# Mutating a minibinder against type IV pilus assembly PilZ

The target is the type IV pilus assembly protein PilZ from Desulfurivibrio.

Target sequence: MAAEKERAVKRRNIIFQLPVYDEESGELLGHLVDITASGLRLVSAKPIPAERLFKLRMELPEDYFVPRDLRLKARSRWTRPDVNPELSTTGFTLEEMTGEAEDVVARLVSLHAFND

Starting binder sequence: SESLTRQVVEELEDGTTIITLHIKVPKGVDEELVEREAREELEEILREYGLTNVKLRFKFKRTKEEAKGNAIPKEFILYYKWNFPRIIERFLLR

Backbone model:
């Protein structure tokens, strides 16, 4: 009875996940928390060392972007444990931003494609 | 190339909330094990918030390739645990 009760949907929300990879190793580094023209934050299972330069490859929502990847140079500045001790949050400053990358970031922010 | 994983939150007219997690799994991953582990973690979070009218659904999509450095599982499950309280507070407790 309960499993057979499919009711009208009052409201639907879709939350996209934006995984971020280390371009040089190909490994998943973490997921995007937020991004601006000058910086970004990631949440990750492994702490990311502070004060290191990374080449990031972020996967973008497929239906909204061509190309589906955003490549960024970013320097980690700090890493802190999350409230969940299995996770860390890392803050980055963006370096060597191109006009093309800035346009993609602006579109990403306007689409609200990441969680808050 | 694979679609991004996503979470879909549906509020039904009868007050039930369905949260569907779309998860990509590489060939050979035990989907039932992944679902069981993720459900246990996320249902504990729901209990901490006192939410009883929330159902979790899992939809798996297989990649055609063997996963190499792409972890489904722990990294993505941990991300769901990080994100889930934010979904609850934004969409379920308004």
């Amino acid at each position: 009875m309960a499993a057979e009760k499919e009711r009208a949907v009052k409201r639907r929300n879709i939350i996209f996940q934006l995984p971020v990879y280390d371009e040089e190793s190909g490994e998943l580094l973490g997921h995007l928390v937020d991004i601006t023209a000058s910086g970004l934050r990631l949440v990750s299972a492994k702490p990311i060392p502070a004060e290191r330069l990374f080449k990031l490859r972020m996967e973008l929502p497929e239906d909204y972007f061509v190309p589906r990847d955003l490549r960024l140079k970013a320097r980690s500045r700090w890493t802190r444990p999350d409230v969940n001790p299995e996770l860390s949050t890392t803050g980055f400053t963006l370096e060597e931003m191109t006009g093309e990358a800035e346009d993609v970031v602006a579109r990403l922010v306007s689409l609200h494609a990441f969680n808050d | 190339s694979e679609s991004l994983t996503r979470q879909v939150v549906e509020e039904l007219e009868d007050g039930t909330t369905i949260i569907t997690l779309h998860i990509k799994v590489p060939k050979g991953v035990d989907e039932e094990l992944v679902e069981r582990e993720a459900r246990e973690e996320l249902e504990e979070i729901l209990r901490e918030y006192g939410l009883t009218n929330v159902k979790l659904r899992f939809k798996f999509k297989r990649t055609k390739e063997e996963a190499k450095g792409n972890a489904i599982p722990k990294e993505f499950i941990l991300y769901y645990k990080w994100n889930f309280p934010r979904i609850i507070e934004r969409f379920l407790l308004r």

All structures and binding outcomes described here come from computation rather than measurement.

## Threonine 17 to isoleucine, asparagine 83 to proline

Predicted affinity is lower, so the starting design remains the incumbent, the best design so far and the parent of the next mutant. Binder position 17, in strand 2, makes no lasting target contact either way. In helix 2, Asn83 grazes target Ile15, whereas Pro83 grazes target Gln17. The binder shifts, and its first strand loses packing against target Val9 and Ile14. Proline may distort the helix, though its effect is not isolated.

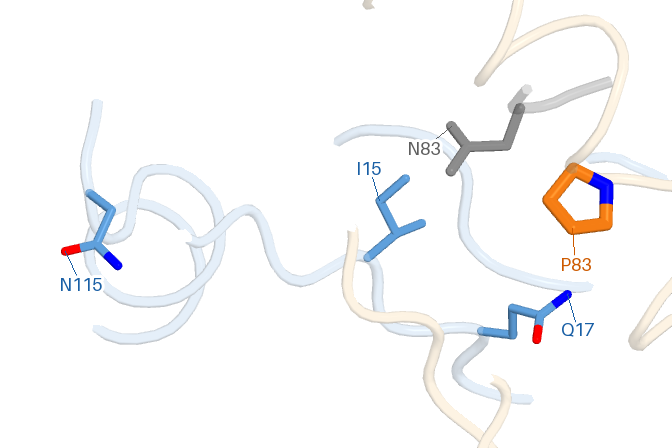
Asparagine 83 to proline near target Ile15, Gln17 and Asn115, with the old side chain gray, the new one orange and target residues blue. Each close-up shows one of several predicted models, with close polar atoms joined by dashes; the discussion ignores those that don't recur across predictions.

## Valine 9 to alanine, phenylalanine 91 to leucine

The calculation strongly disfavors this mutant. In the incumbent, Val9 of strand 1 pairs its backbone with target Asn13, while Phe91 of helix 2 rests on target Asn13 and Ile15. The mutant cannot be placed reliably on the target. Both replacements are smaller, and alanine suits a strand less well than valine, so either could undermine this patch.

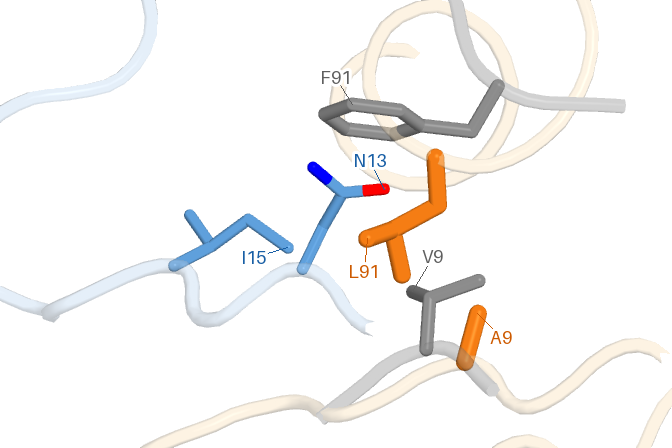
Phenylalanine 91 to leucine and valine 9 to alanine, overlaid on the incumbent's pose beside target Asn13 and Ile15.

## Leucine 4 to arginine, leucine 78 to phenylalanine

The predicted effect is negative. Binder Leu4, in strand 1, lies against target Glu59, Leu60 and Pro61. Arginine trades that packing for a salt bridge to Glu59 but approaches the target's similarly charged Arg68. In helix 2, Phe78 keeps leucine's contact with target Leu87 and loses Glu86. Lost packing and repulsion may outweigh the new bridge.

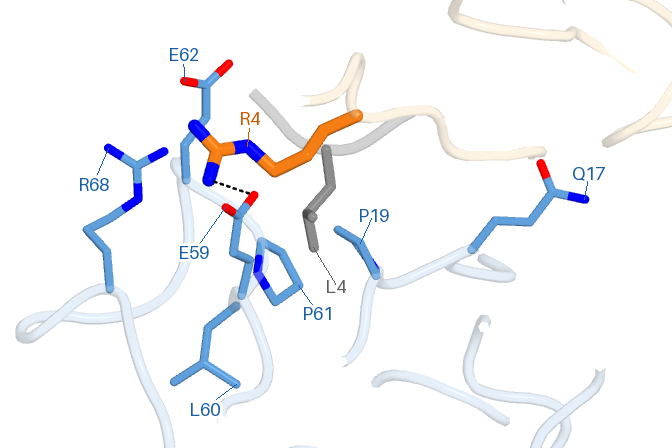
Leucine 4 to arginine beside target Glu59, Leu60, Pro61 and Arg68.

## Glutamate 10 to serine, phenylalanine 91 to leucine

Predicted affinity is much lower, and no dependable complex emerges. Serine cannot reproduce the salt bridge from binder Glu10, in strand 1, to target Arg12, and leucine removes the ring covering target Asn13 and Ile15. Both mutants carrying Leu91 fare badly, which casts suspicion on it, although each has another plausible cause.

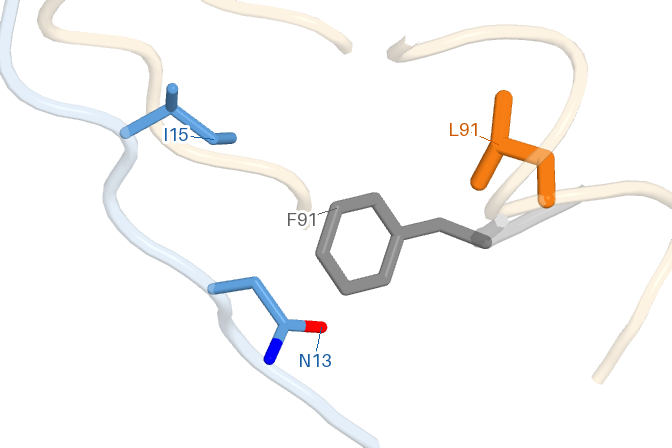
Phenylalanine 91 to leucine, superimposed on the incumbent's pose near target Asn13 and Ile15.

## Glutamate 75 to arginine, tyrosine 80 to phenylalanine

Predicted affinity is essentially unchanged, and neither mutation is kept. Both lie in binder helix 2. Position 75 moves from target Ala45 to Leu28, while position 80 gives up its contact with target Gln17. Tolerance of a charge reversal and a lost hydroxyl suggests that these positions are peripheral, unless their effects cancel.

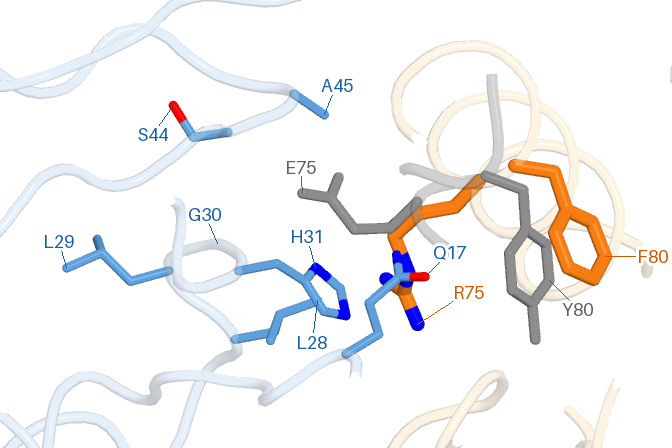
Glutamate 75 to arginine and tyrosine 80 to phenylalanine, with target Gln17, Leu28 and Ala45.

## Glutamine 7 to arginine, phenylalanine 76 to tyrosine

This pair has a large negative predicted effect. Binder Gln7, in strand 1, forms a backbone hydrogen bond with target Ile15, and Phe76, in helix 2, only brushes target His31. The mutant has no trustworthy binding geometry. Arginine could in principle make the same backbone bond, so the contacts leave the result unexplained.

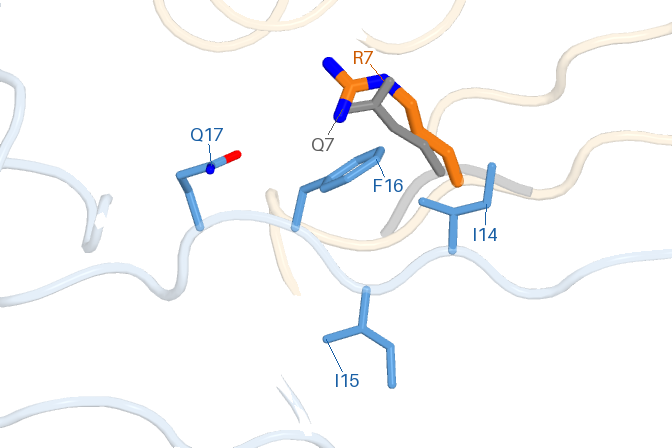
Glutamine 7 to arginine alongside target Ile14, Ile15, Phe16 and Gln17.

## Asparagine 83 to leucine, phenylalanine 91 to tyrosine

Predicted affinity is higher, and this mutant becomes the incumbent. Where binder Asn83 hardly reaches target Ile15, Leu83 settles against both Ile15 and Gln17. Tyr91 preserves the ring's contacts with target Asn13 and Ile15. The binder also shifts, bringing its Val9 onto target Ile15 and its Lys61 into a salt bridge with target Glu62, while giving up some other packing. Better burial of nonpolar Ile15 is a plausible explanation, but neither mutation can take sole credit.

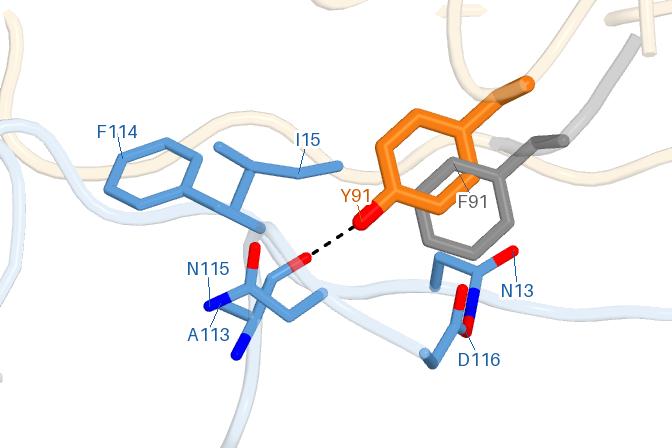
Phenylalanine 91 to tyrosine among target Asn13, Ile15, Ala113 and Phe114.

## Lysine 55 to arginine, tyrosine 91 to arginine

Against the new incumbent, the predicted effect is negative. Binder position 55, in strand 3, loses only a glancing contact with target Glu4. Arg91 still meets target Asn13 but leaves Ile15, as does binder Val9 in the shifted complex. This fits the idea that an aromatic ring covers the patch better than a flexible, charged side chain.

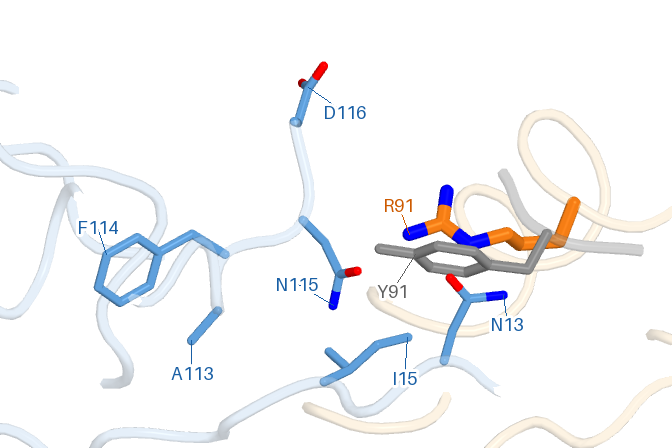
Tyrosine 91 to arginine near target Asn13, Ile15 and Asp116.

## Leucine 12 to tyrosine, tyrosine 79 to glycine

The mutant is disfavored by the calculation. At the end of binder strand 1, Tyr12 meets target Arg7 and Val9 just as leucine does, and position 79 only skims target Gln17 before and after. The losses lie elsewhere, including binder Leu78 against target His31. Glycine may loosen helix 2, but the direct contacts offer no explanation.

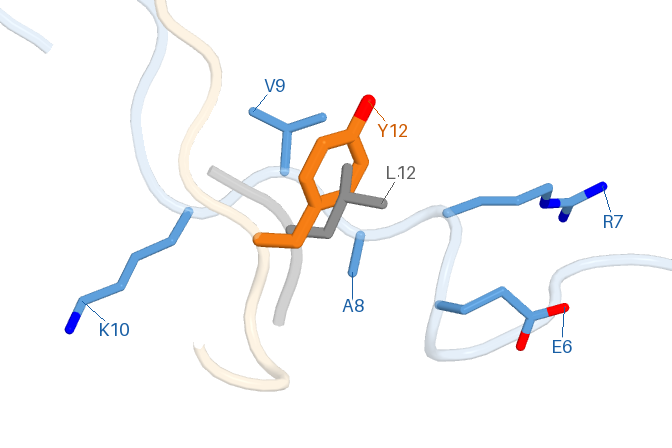
Leucine 12 to tyrosine beside target Arg7, Ala8 and Val9.

## Leucine 12 to alanine, arginine 86 to lysine

The predicted effect is about neutral, so the incumbent stays. Binder Ala12 retains target Arg7 but no longer reaches Val9, and Lys86, in helix 2, loses arginine's faint contact with target Val33. A large side chain at position 12 appears dispensable.

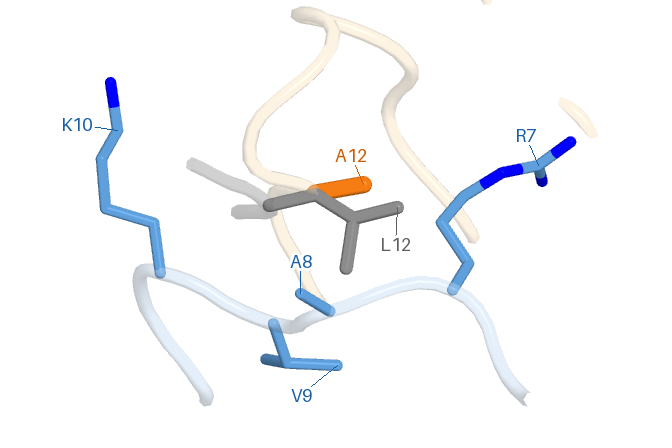
Leucine 12 to alanine next to target Arg7 and Val9.

## Tryptophan 82 to valine, leucine 83 to proline

Predicted affinity is far lower, with no convincing placement on the target. In the incumbent's helix 2, Trp82 covers a nonpolar patch formed by target Val33, Val43 and Leu87, while Leu83 meets target Ile15 and Gln17. Valine is probably too small to replace tryptophan, and proline lacks the backbone hydrogen that helps hold a helix together. Either could be responsible.

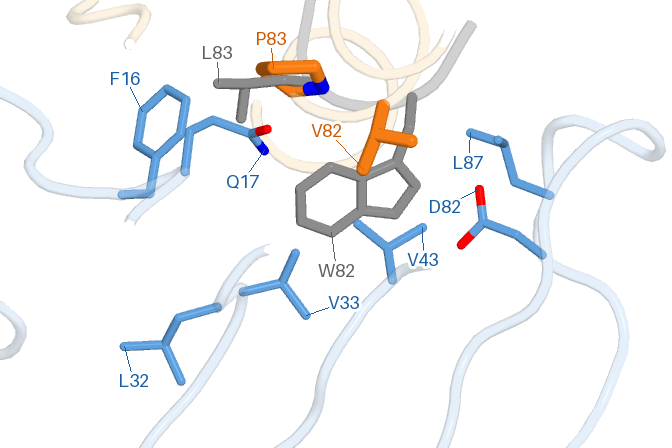
Tryptophan 82 to valine and leucine 83 to proline, with target Gln17, Val33, Val43 and Leu87.

## Glutamate 10 to lysine, arginine 86 to glycine

These mutations are heavily disfavored by the calculation, which finds no reliable bound arrangement. Binder Glu10 lies against target Val9 and forms a salt bridge with target Arg12, so lysine would likely replace attraction with repulsion. Binder Arg86 scarcely meets target Val33, but glycine there could also destabilize helix 2.

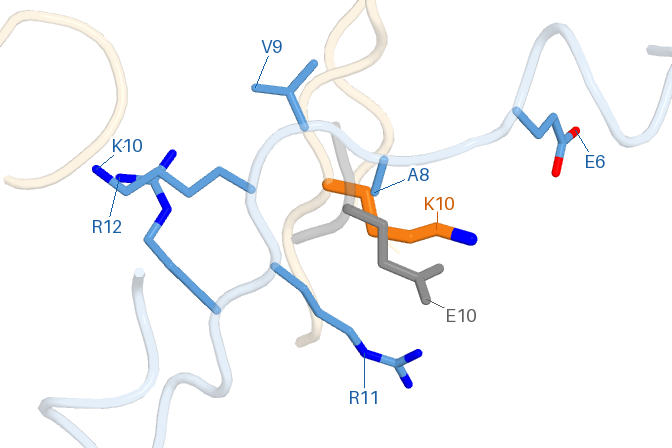
Glutamate 10 to lysine near target Val9, Lys10, Arg11 and Arg12.

## Serine 3 to glutamate, arginine 6 to tyrosine

The calculation favors this mutant, and both strand 1 mutations pass into the new incumbent. Binder Ser3 has no stable partner, whereas Glu3 rests on target Pro19 and hydrogen-bonds to Tyr21, despite the target's nearby Glu59. Binder Arg6 contacts target Phe16 and forms a salt bridge with Asp63. Tyr6 keeps Phe16, hydrogen-bonds to Asp63 and extends onto target Pro61 and Tyr64. Its ring and hydroxyl seem well matched to this mixed surface, although Glu3 and an accompanying shift of the binder may also contribute.

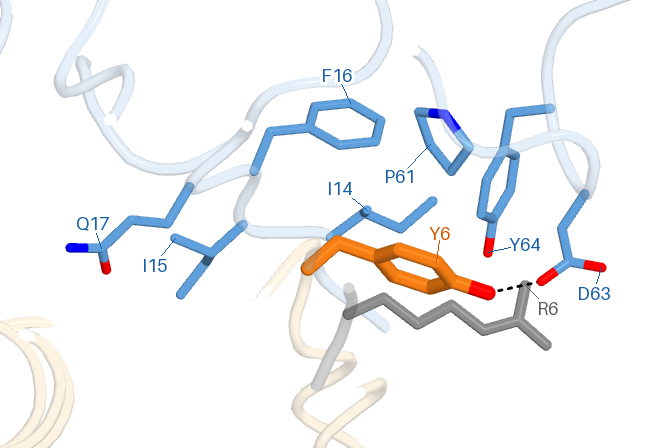
Arginine 6 to tyrosine among target Phe16, Pro61, Asp63 and Tyr64.

## Valine 8 to isoleucine, glutamate 41 to alanine

Predicted affinity is lower than the updated incumbent's. Binder position 8, in strand 1, leans on target Arg12 with either side chain, and position 41, in helix 1, has no persistent target contact. Binder Glu3 switches its hydrogen bond from target Tyr21 to His31, but these modest changes do not clearly explain the decline.

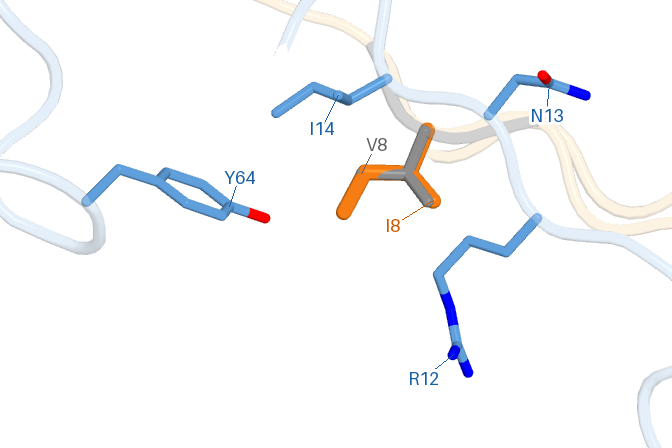
Valine 8 to isoleucine beside target Arg12, Ile14 and Tyr64.

## Glutamate 13 to aspartate, tryptophan 82 to tyrosine

Here the predicted effect is negative. In the loop after binder strand 1, the shorter Asp13 keeps the backbone bond to target Ala8 but loses packing against Ala8 and Lys10. Binder Tyr82 retains target Val43 and Leu87, yet misses Val33 and touches Asp82 without tryptophan's hydrogen bond. Either set of losses could matter.

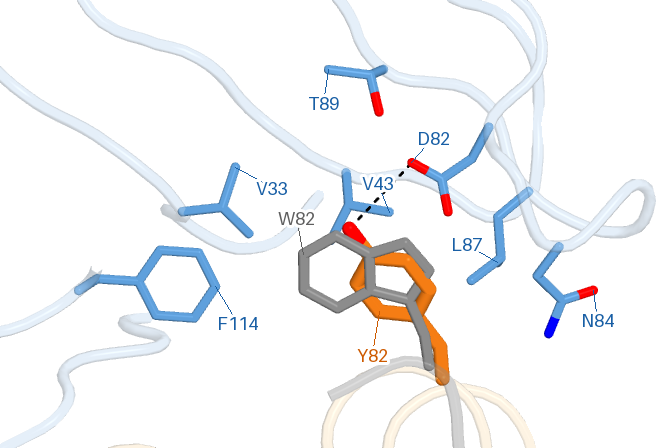
Tryptophan 82 to tyrosine, with target Val33, Val43, Asp82 and Leu87.

## Valine 8 to isoleucine, tryptophan 82 to tyrosine

Together these give much lower predicted affinity. Binder Ile8 still meets target Arg12, while Tyr82 again loses target Val33 and the hydrogen bond to target Asp82. Nearby, binder Tyr79 loses its packing against target Ser44 and its bond to the Ala45 backbone. Disruption spreading along helix 2 may account for the larger penalty.

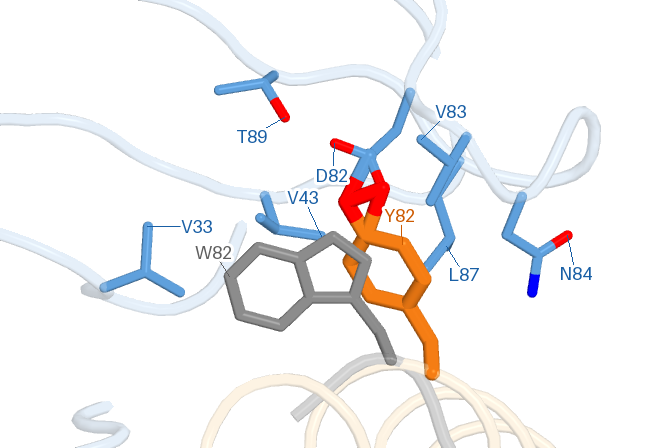
Tryptophan 82 to tyrosine amid target Val33, Val43, Asp82, Val83 and Leu87.

## Leucine 21 to asparagine, valine 29 to alanine

The predicted effect is strongly negative. Neither binder position 21, in strand 2, nor position 29, in a loop, engages the target before or after. Even so, binder Tyr6 and Lys61 lose interactions with target Asp63, and binder Tyr79 leaves target Ser44 while gaining Gln17. Removing nonpolar bulk may disturb the fold that positions these residues.

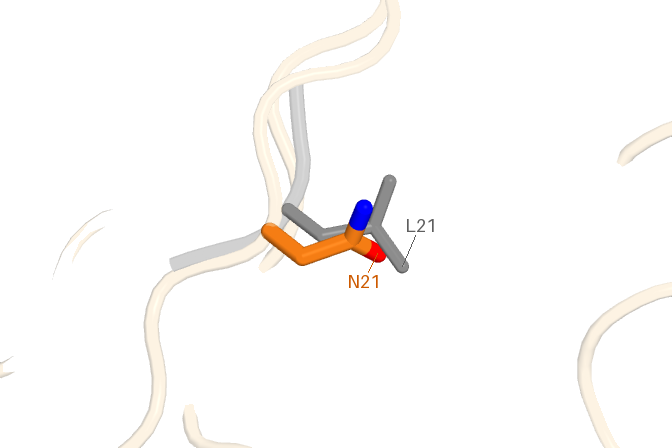
Leucine 21 to asparagine, with no target residue near enough to show.

## Tyrosine 6 to tryptophan, tyrosine 79 to phenylalanine

The calculation disfavors this pair. Binder Trp6 keeps tyrosine's packing partners but loses the hydrogen bond to target Asp63. Binder Phe79 cannot bond to the backbone of target Ala45, and it exchanges target Ser44 and Leu87 for Gln17. Both positions stay aromatic, suggesting that at least one of the hydroxyls matters.

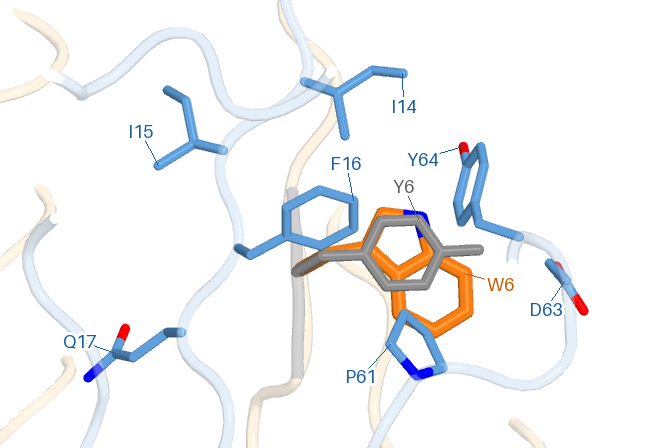
Tyrosine 6 to tryptophan against target Phe16, Pro61, Asp63 and Tyr64.

## Tyrosine 80 to phenylalanine, tryptophan 82 to tyrosine

Predicted affinity is lower, and the incumbent stands. Binder position 80 holds no target contact with either ring. Tyr82 once more lacks target Val33 and the hydrogen bond to target Asp82. Because Phe80 is tolerated in an earlier mutant, the loss of tryptophan is the likelier cause.

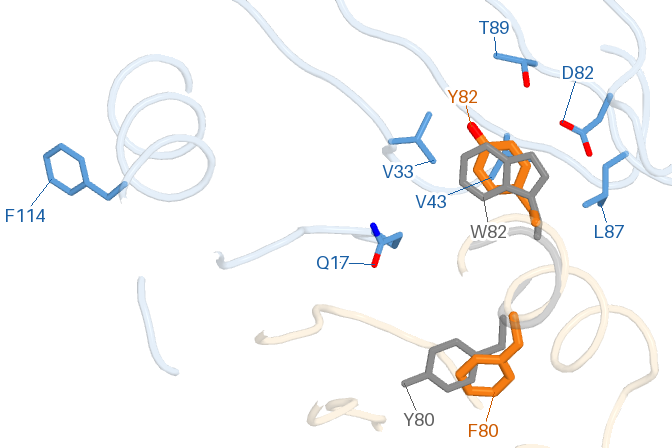
Tryptophan 82 to tyrosine and tyrosine 80 to phenylalanine, near target Gln17, Val33, Val43, Asp82 and Leu87.

## The resulting design

The best design carries serine 3 to glutamate, arginine 6 to tyrosine, asparagine 83 to leucine and phenylalanine 91 to tyrosine. Its predicted affinity is far higher than the starting design's, and its interface is modelled with confidence.

Final binder sequence: SEELTYQVVEELEDGTTIITLHIKVPKGVDEELVEREAREELEEILREYGLTNVKLRFKFKRTKEEAKGNAIPKEFILYYKWLFPRIIERYLLR

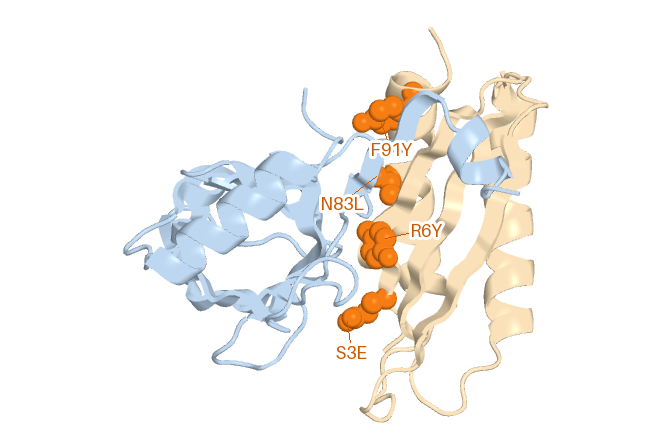
The whole final complex, with the target pale blue, the binder pale orange and side chains that differ from the start as orange spheres.

## What this target wants from a binder

The predictions favor a strand that pairs with the target's backbone from Ala8 to Gln17, supported by a helix covering the neighboring nonpolar surface. On the binder's strand, they favor tyrosine at position 6, combining packing with a hydrogen bond to target Asp63, alongside glutamate at 3 near target Tyr21 and glutamate at 10 opposite target Arg12.

On the binder's helix, the best-supported preference is tryptophan at 82, spanning target Val33, Val43 and Leu87 while bonding to target Asp82. The calculations also favor leucine at 83, which ends up against target Gln17 and Phe114, and an aromatic ring at 91 over target Ile15. In the final model, binder Tyr79 and Tyr91 hydrogen-bond to the target backbone at Ala45 and Ala113, respectively.

The predictions disfavor proline or glycine in that helix, smaller side chains at 82, positive charge at 4, 7, 10 or 91, and loss of nonpolar bulk at 21 and 29, away from the interface. Because the mutations come in pairs, each single-position preference remains an inference.